A leucine sits on the surface of the flagellar protein FliS, with a pair of valines nearby. Together they make a greasy patch bordered by lysines and glutamates, and that is our target site. The structures you will meet, and every change in binding, come from computer prediction rather than from measurement.

Here is FliS: MNINDKDARVKYIRALERFLGSCVSALKNENFDFVLFVKRAEKGLKTLRKVDPVRLDSTYTNLLQNYVNLVSNSIINLEEIDIEETHKRLLKEANLLEKEKYRGNYKKDKHKAQGFDDGY

And here is our starting minibinder, 82 residues long: SLMETIKALKRTFYKIFKLFINDDNDDIENMIFSTNKKIQSAYHKVKYGTAPDEEVTGEAKEISSDIEELYASVMKFLKENA

Backbone model:
Amino acid sequence: MNINDKDARVKYIRALERFLGSCVSALKNENFDFVLFVKRAEKGLKTLRKVDPVRLDSTYTNLLQNYVNLVSNSIINLEEIDIEETHKRLLKEANLLEKEKYRGNYKKDKHKAQGFDDGY
Amino acid sequence: SLMETIKALKRTFYKIFKLFINDDNDDIENMIFSTNKKIQSAYHKVKYGTAPDEEVTGEAKEISSDIEELYASVMKFLKENA
Repeated sequence: MNINDKDARVKYIRALERFLGSCVSALKNENFDFVLFVKRAEKGLKTLRKVDPVRLDSTYTNLLQNYVNLVSNSIINLEEIDIEETHKRLLKEANLLEKEKYRGNYKKDKHKAQGFDDGY
Repeated sequence: SLMETIKALKRTFYKIFKLFINDDNDDIENMIFSTNKKIQSAYHKVKYGTAPDEEVTGEAKEISSDIEELYASVMKFLKENA
């Protein structure tokens, strides 16, 4: 099952990163529209739920999962939401996540992500 | 209070939006976008005190009317696509 476990892990991480990219694209739009963002995020979460979750052990991948949860929680209580604060928070957290990915690439051996681990 | 009135309108609007969240219709999406912009503007004016109460009261009446039209449109759409 090692090859299937590796494939499942890669599939799950790619799904999380695809969701992140979709959210960030909407959040960085010059004409940011919160209700459009909510629709996109809901569709993305439904798609992500179709992918079997896999245990993830790196700092980056845990932060990636936490970001997905942050988006999910941010759109549950729409009636109570502060759109400006939510927009700023989601962008800030996405930037911190990207910094963690970048820092890991320079400071940690990439063999876990590149050698027999298929780049992840 | 005026803030409570705006918050009640916001709650009603988002309940209606949730009925439509997984559907696509250009006219309804335009109504949602426009109504949300008005709600956020009114909310900002009350929160930061940037407009007279009479102005925001008039905006709240307009928002209430827009929400009624949006609800009717969403319910018609959902019945036709059930």

That leucine is the target's Leu78, and the valines are Val35 and Val38. The binder meets the site with its first two helices and the loop between them. Each mutant is built on the best design so far, the incumbent, and compared with it. Mutations carry forward only when I say so.

We begin in the first helix with Lys10Arg and Phe13Ile. Lys10 hydrogen-bonds to the target's backbone at Ile81, and Phe13 rests on the target's Val35. Relative to the incumbent, this mutant is predicted to bind worse. No reliable bound arrangement emerges, and either mutation could be responsible.

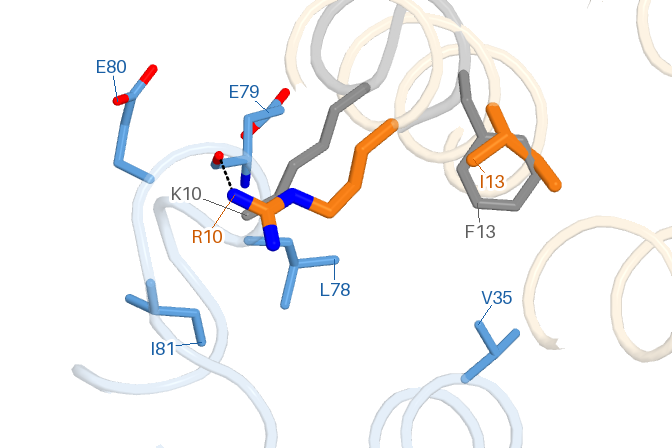
Lys10Arg and Phe13Ile near FliS Val35 and Ile81, with old side chains gray, new ones orange and target residues blue. Here and below, any dashes link polar atoms that lie close in one sampled model; the text counts only contacts that most of the models share.

Next come Lys10Gly, Tyr14Phe, Phe17Asn and Lys18Ser. Besides Lys10's backbone bond, the old residues cover the target's Val35, Val38 and Leu78, and Lys18 pairs with its Glu79. The computed outcome is a binder far looser than the incumbent. Its placement is uncertain, but shrinking three side chains plausibly strips away much of the contact surface.

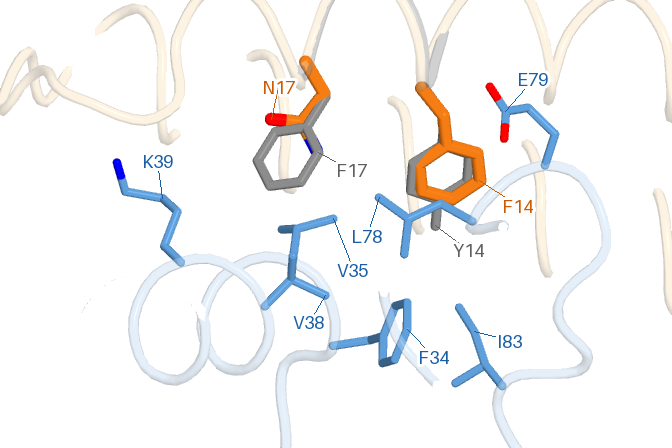
Tyr14Phe and Phe17Asn, overlaid on the incumbent's pose, with FliS Val35, Val38 and Leu78.

Now Ile21Trp, in the loop, where the isoleucine lies against the target's Val38 and Glu42 and its backbone bonds to Lys39. Introduce tryptophan and what you get is a predicted decline in binding. We have no trustworthy new contacts, though the double ring may simply be too bulky.

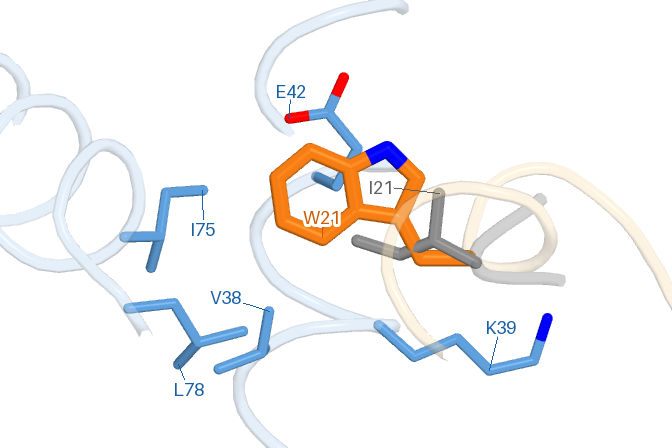
Ile21Trp beside FliS Val38, Lys39 and Glu42.

Asp23Tyr changes a loop residue whose backbone hydrogen-bonds to the target's Lys39. Modelled in complex, this mutant is seemingly no different as a binder. The bond survives, presumably because it needs no particular side chain. The binder's Glu29 gains a salt bridge to that same lysine, without evident benefit, and we keep the aspartate.

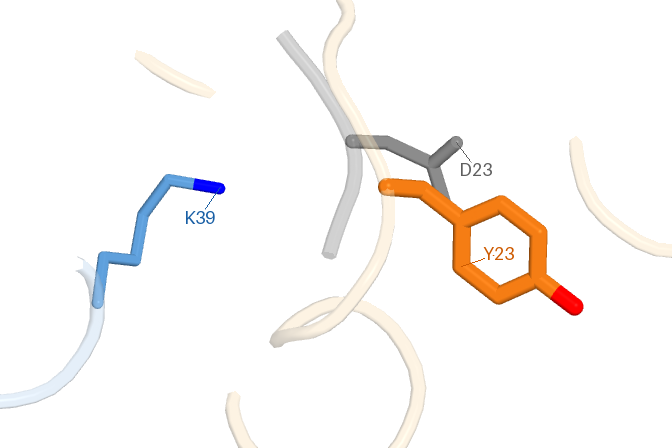
Asp23Tyr beside FliS Lys39.

Take Lys15Glu, Asp24Leu, Ile32Leu and Gln40Asp together. In order, the old residues graze the target's Glu79, pair with its Lys39, and touch its Val35 and Ile83. Against the incumbent, the mutant is expected to bind worse. Its contacts are unresolved, but losing a salt bridge and adding negative charge near an acidic stretch of FliS could both hurt.

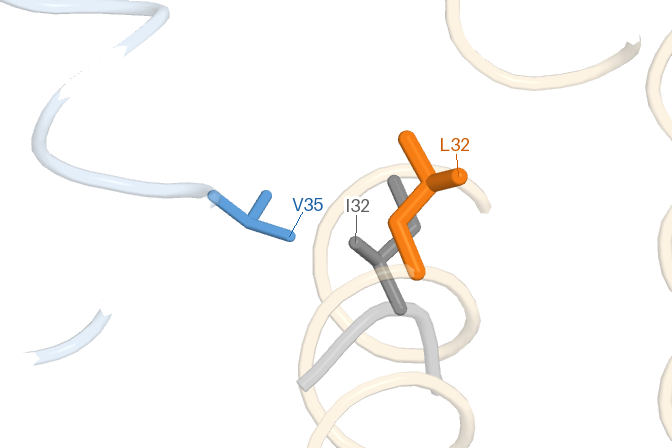
Ile32Leu next to FliS Val35.

Phe17Trp alters a ring that touches the target's Val35, Val38, Lys39 and Leu78. The verdict is a binder predicted to be far looser. It finds no convincing seat, which suggests that being aromatic is insufficient here and that the ring must also fit.

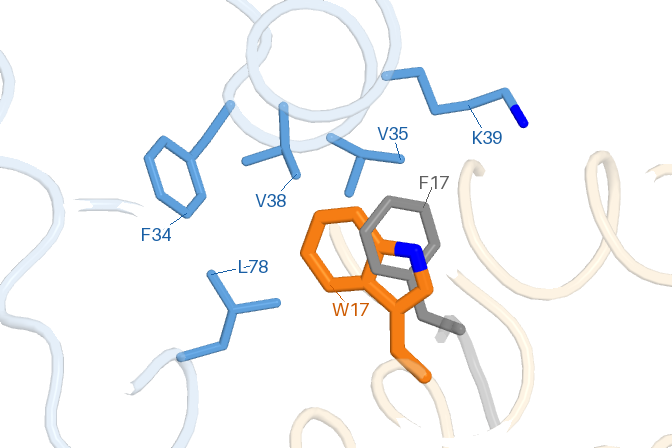
Phe17Trp among FliS Val35, Val38, Lys39 and Leu78.

Consider Lys18Met, Ile21Thr, Asn22Ser and Phe33Tyr. On FliS, the old lysine reaches Leu78 and Glu79, the isoleucine Val38 and Glu42, the asparagine Lys46, and the phenylalanine Asp33. Make these changes and you get a steep fall in predicted binding. Without a dependable structure, I can only suspect the combined loss of a charge pair and of loop packing.

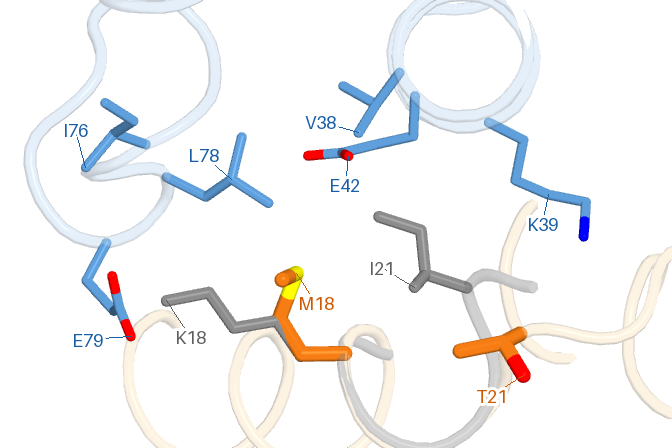
Lys18Met and Ile21Thr, superimposed on the incumbent's pose, with FliS Val38, Glu42, Leu78 and Glu79.

Another mutant combines Tyr14Asn, Phe20Asp, Ile21Asp and Ile32Leu. Tyr14 covers the target's Val35, Leu78 and Glu79, while the other three lie by its Lys39, Val38 and Val35 respectively. Modelled with FliS, this appears a much weaker binder. No clear pose forms, perhaps because polar groups now face a greasy patch and pay to shed their water.

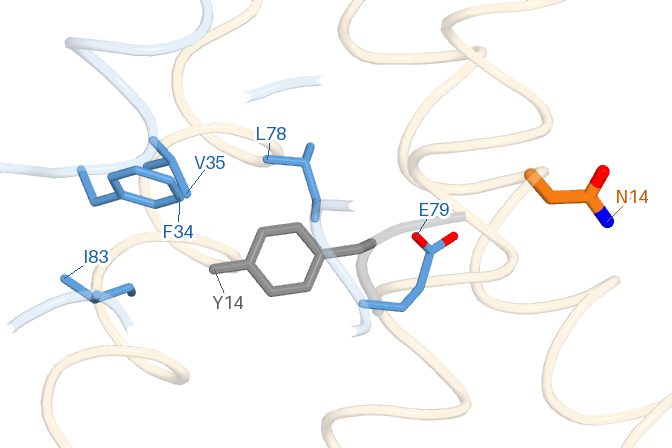
Tyr14Asn, placed on the incumbent's pose, with FliS Val35, Leu78 and Glu79.

Phe17Leu and Asn22Leu replace the ring between the target's valines and Leu78, and the amide that bonds to its Lys46. Compared with the incumbent, the mutant is predicted to bind worse. The geometry is uncertain, but leucine offers less surface than the ring and cannot make the amide's hydrogen bond, so both may contribute.

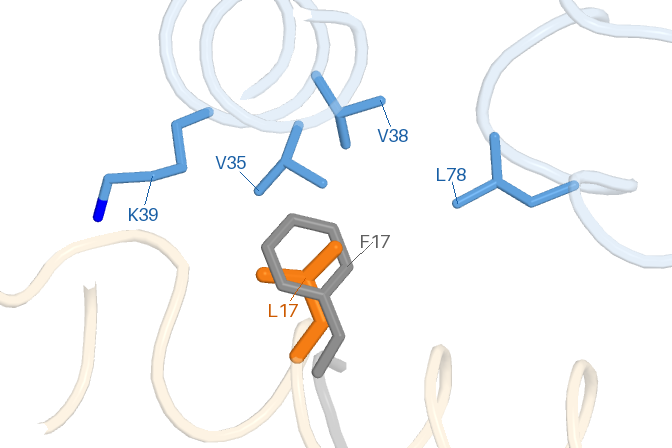
Phe17Leu with FliS Val35, Val38, Lys39 and Leu78.

Over in the second helix, Phe33Val replaces a ring lying against the target's Asp33. The result is a binder predicted to be far tighter than the incumbent. Valine keeps that contact and adds the target's Leu36, while the binder's Glu29 forms a salt bridge with FliS Lys39. A compact side chain may let this helix settle more snugly. This mutant becomes the incumbent.

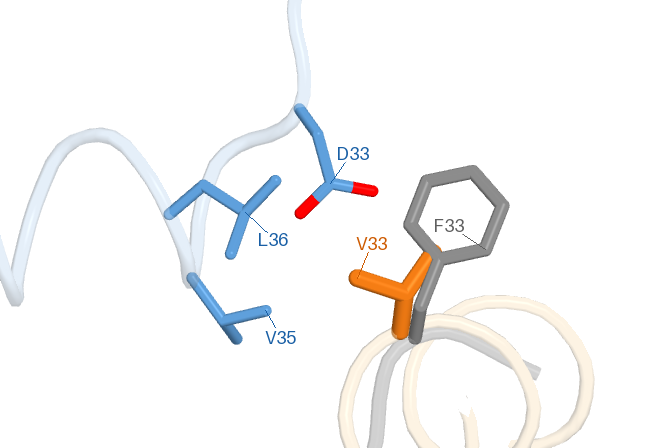
Phe33Val beside FliS Asp33, Val35 and Leu36.

Back in the loop, Ile21Phe replaces a residue now touching the target's Val38, Lys39 and Glu42. Put in phenylalanine and you get a large drop in computed binding. The ring reaches the target's Leu78, but gives up both packing and the backbone bond at Lys39, which also loses its packing with the binder's Glu29. The extra bulk may displace the loop.

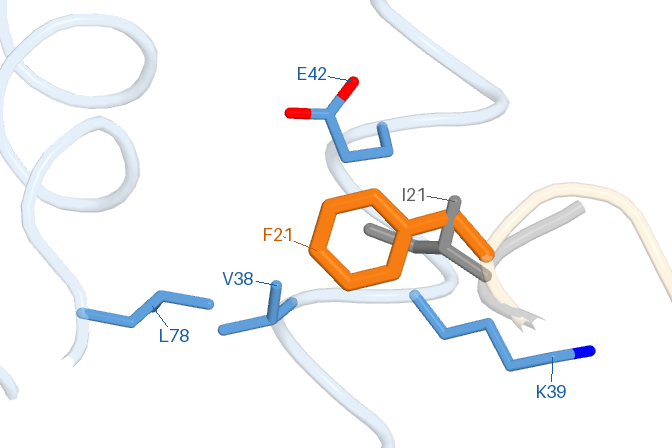
Ile21Phe among FliS Val38, Lys39, Glu42 and Leu78.

Arg11Tyr with Ile21Asn changes that same isoleucine, plus an arginine resting on the target's Glu79. In the modelled complex, this looks a far weaker binder. Its contacts cannot be assigned. Asparagine may be too polar for the target's Val38, though we cannot separate its effect from the tyrosine's.

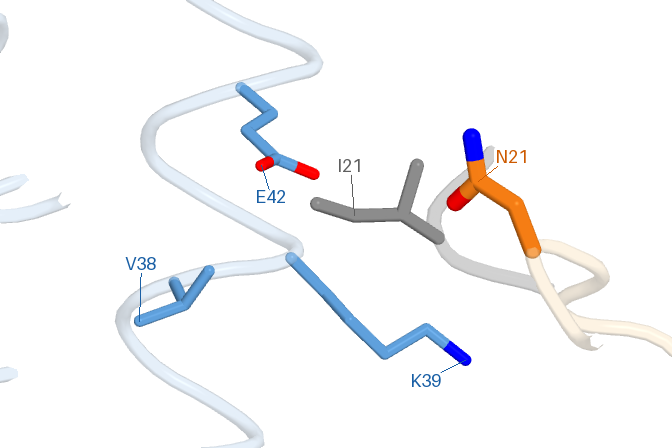
Ile21Asn near FliS Val38, Lys39 and Glu42.

Now Tyr14Ile and His44Arg. The tyrosine currently touches the target's Leu78 and Glu79, and the histidine, in the second helix, has no lasting partner. Relative to the incumbent, the mutant is predicted to bind better. Ile14 keeps both contacts, and Arg44 makes a salt bridge with the target's Glu84. The binder's Lys10 also gains the target's Leu78 backbone and Ile83, and Arg11 pairs with the target's Glu80. Better charge matching is a plausible reason, but neither mutation is tested alone. Both carry forward.

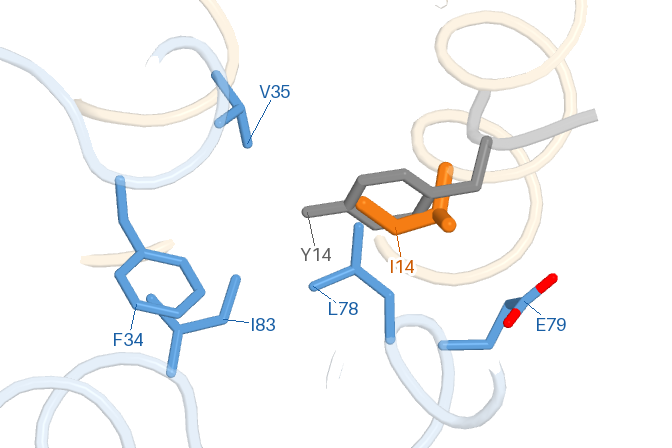
Tyr14Ile with FliS Phe34, Leu78, Glu79 and Ile83.

Here is Phe17Leu by itself, with the old ring still spanning the target's Val35, Val38, Lys39 and Leu78. The outcome is a binder expected to be far looser. Leucine holds only Val35, and the binder's Lys18 loses its hydrogen bonds to the target's backbone. Taken with the tryptophan result, this suggests a space closely matched to phenylalanine.

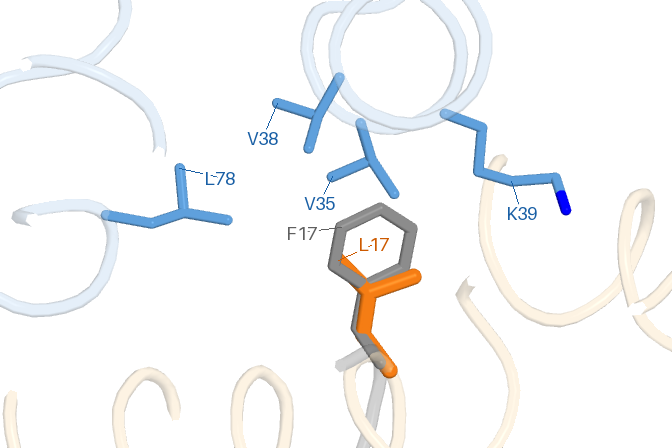
Phe17Leu amid FliS Val35, Val38, Lys39 and Leu78.

What about Lys18Ile? This lysine bonds to the backbone of the target's Ile75 and Ile76 and pairs with its Glu79. Introduce isoleucine and you get a sharp decline in expected binding. The new residue makes no lasting contact, and the binder's Lys10 loses backbone bonds too. The position seems to need reach and a positive, hydrogen-bonding tip.

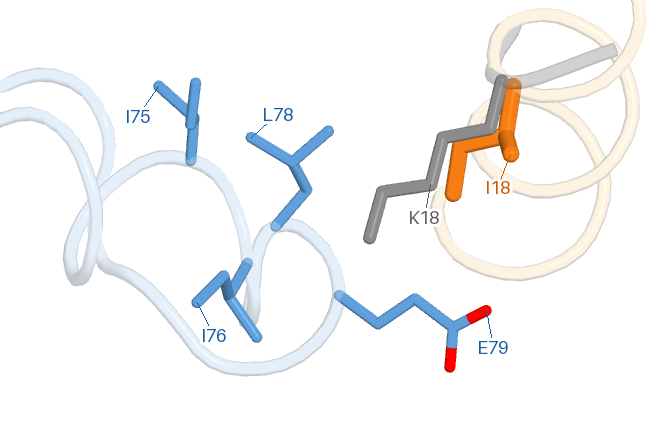
Lys18Ile near FliS Ile75, Ile76, Leu78 and Glu79.

Along the first helix we have Phe13Leu, Ile14Phe, Lys18Arg and Phe20Val. On the target, the first old residue brushes Val35, the second touches Leu78 and Glu79, the third holds Ile75, Ile76 and Glu79, and the fourth leans on Lys39. Modelled with FliS, this mutant is seemingly a stronger binder.

Phe14 adds the target's Phe34 and Ile83. Arg18 preserves the lysine's polar bonds while lying along the target's Leu78 and Glu79. Leu13 and Val20 have no stable partners, and Ile21 trades the target's Lys39 for Val38. Fuller packing at positions 14 and 18 may outweigh the losses, although the credit belongs to the set. All four enter the incumbent.

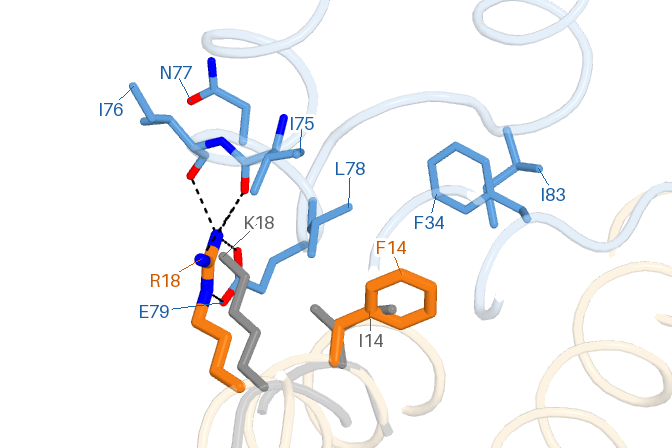
Lys18Arg and Ile14Phe with FliS Phe34, Ile75, Ile76, Leu78, Glu79 and Ile83.

Arg11Tyr and Asn36Leu change an arginine paired with the target's Glu80 and a second-helix asparagine touching its Val35. Next to the incumbent, this mutant is computed to bind worse. Tyrosine keeps the packing but loses the salt bridge, and Leu36 moves to the target's Phe34 and Ile83. Contacts from the binder's Lys10, Glu29 and Val33 also slip, so lost charge or a shifted helix could explain it.

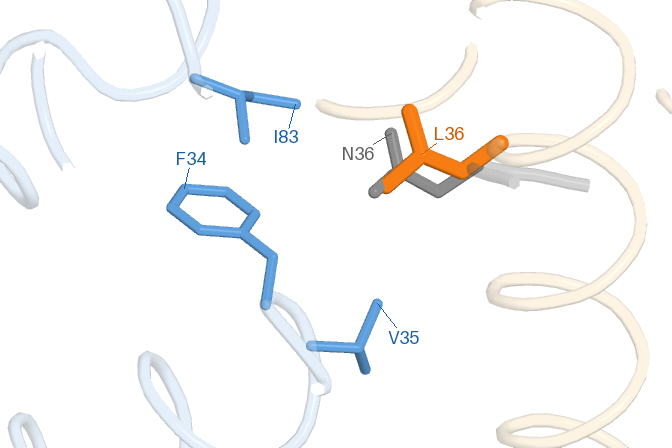
Asn36Leu beside FliS Phe34, Val35 and Ile83.

Ile32Pro changes another second-helix residue that rests on the target's Val35. The prediction is a far looser binder. No credible complex emerges. Proline lacks the backbone hydrogen that a helix relies on, so it probably distorts this one.

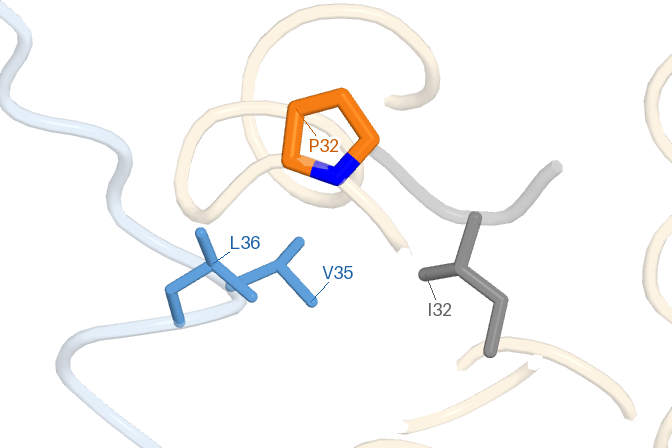
Ile32Pro, overlaid on the incumbent's pose, with FliS Val35 and Leu36.

Phe14Met replaces the ring touching the target's Phe34, Leu78, Glu79 and Ile83. Introduce methionine and you get no real shift in predicted binding. It keeps all those partners except Ile83, while the binder's Arg18 loses its packing on the target's Glu79. A flexible hydrophobic chain apparently serves about as well, and the phenylalanine stays.

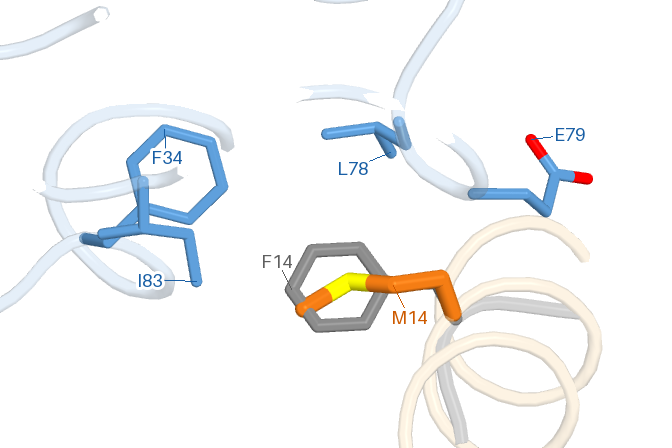
Phe14Met among FliS Phe34, Leu78, Glu79 and Ile83.

So the best design overall carries Phe13Leu, Tyr14Phe, Lys18Arg, Phe20Val, Phe33Val and His44Arg. It is predicted to bind far better than the start, through a confidently modelled interface.

Its sequence is: SLMETIKALKRTLFKIFRLVINDDNDDIENMIVSTNKKIQSAYRKVKYGTAPDEEVTGEAKEISSDIEELYASVMKFLKENA

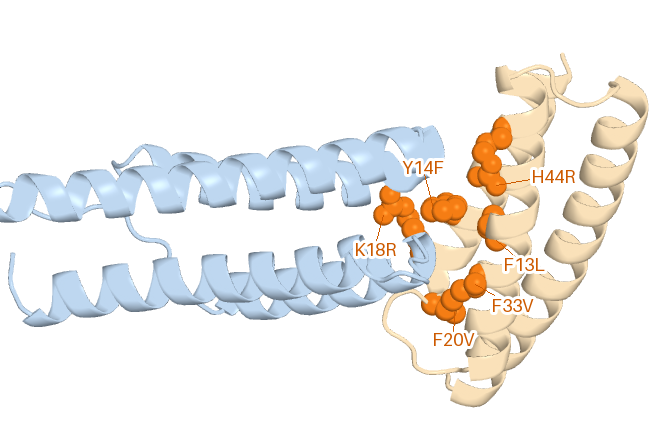
The whole final complex, with FliS pale blue, the binder pale orange and side chains that differ from the start as orange spheres.

What, then, does FliS want from a binder? The predictions favor a hydrophobic centre of carefully matched size. That means phenylalanine at binder position 17, between the target's valines and Leu78, and isoleucine at 21, against its Val38. Position 14 is more forgiving, taking phenylalanine or methionine, while at 33 a compact valine does much better than phenylalanine.

Around that centre, they favor long, positive side chains. Arginine or lysine at 18 reaches the target's backbone and Glu79. The best design also has Lys10 bonding to the target's backbone, and arginines at 11 and 44 facing its Glu80 and Glu84, although those three positions are never changed alone.

And they argue against a larger or smaller residue at 17, aromatic rings and probably polar groups at 21, a short greasy side chain at 18, and proline in the second helix where it meets the target's Val35.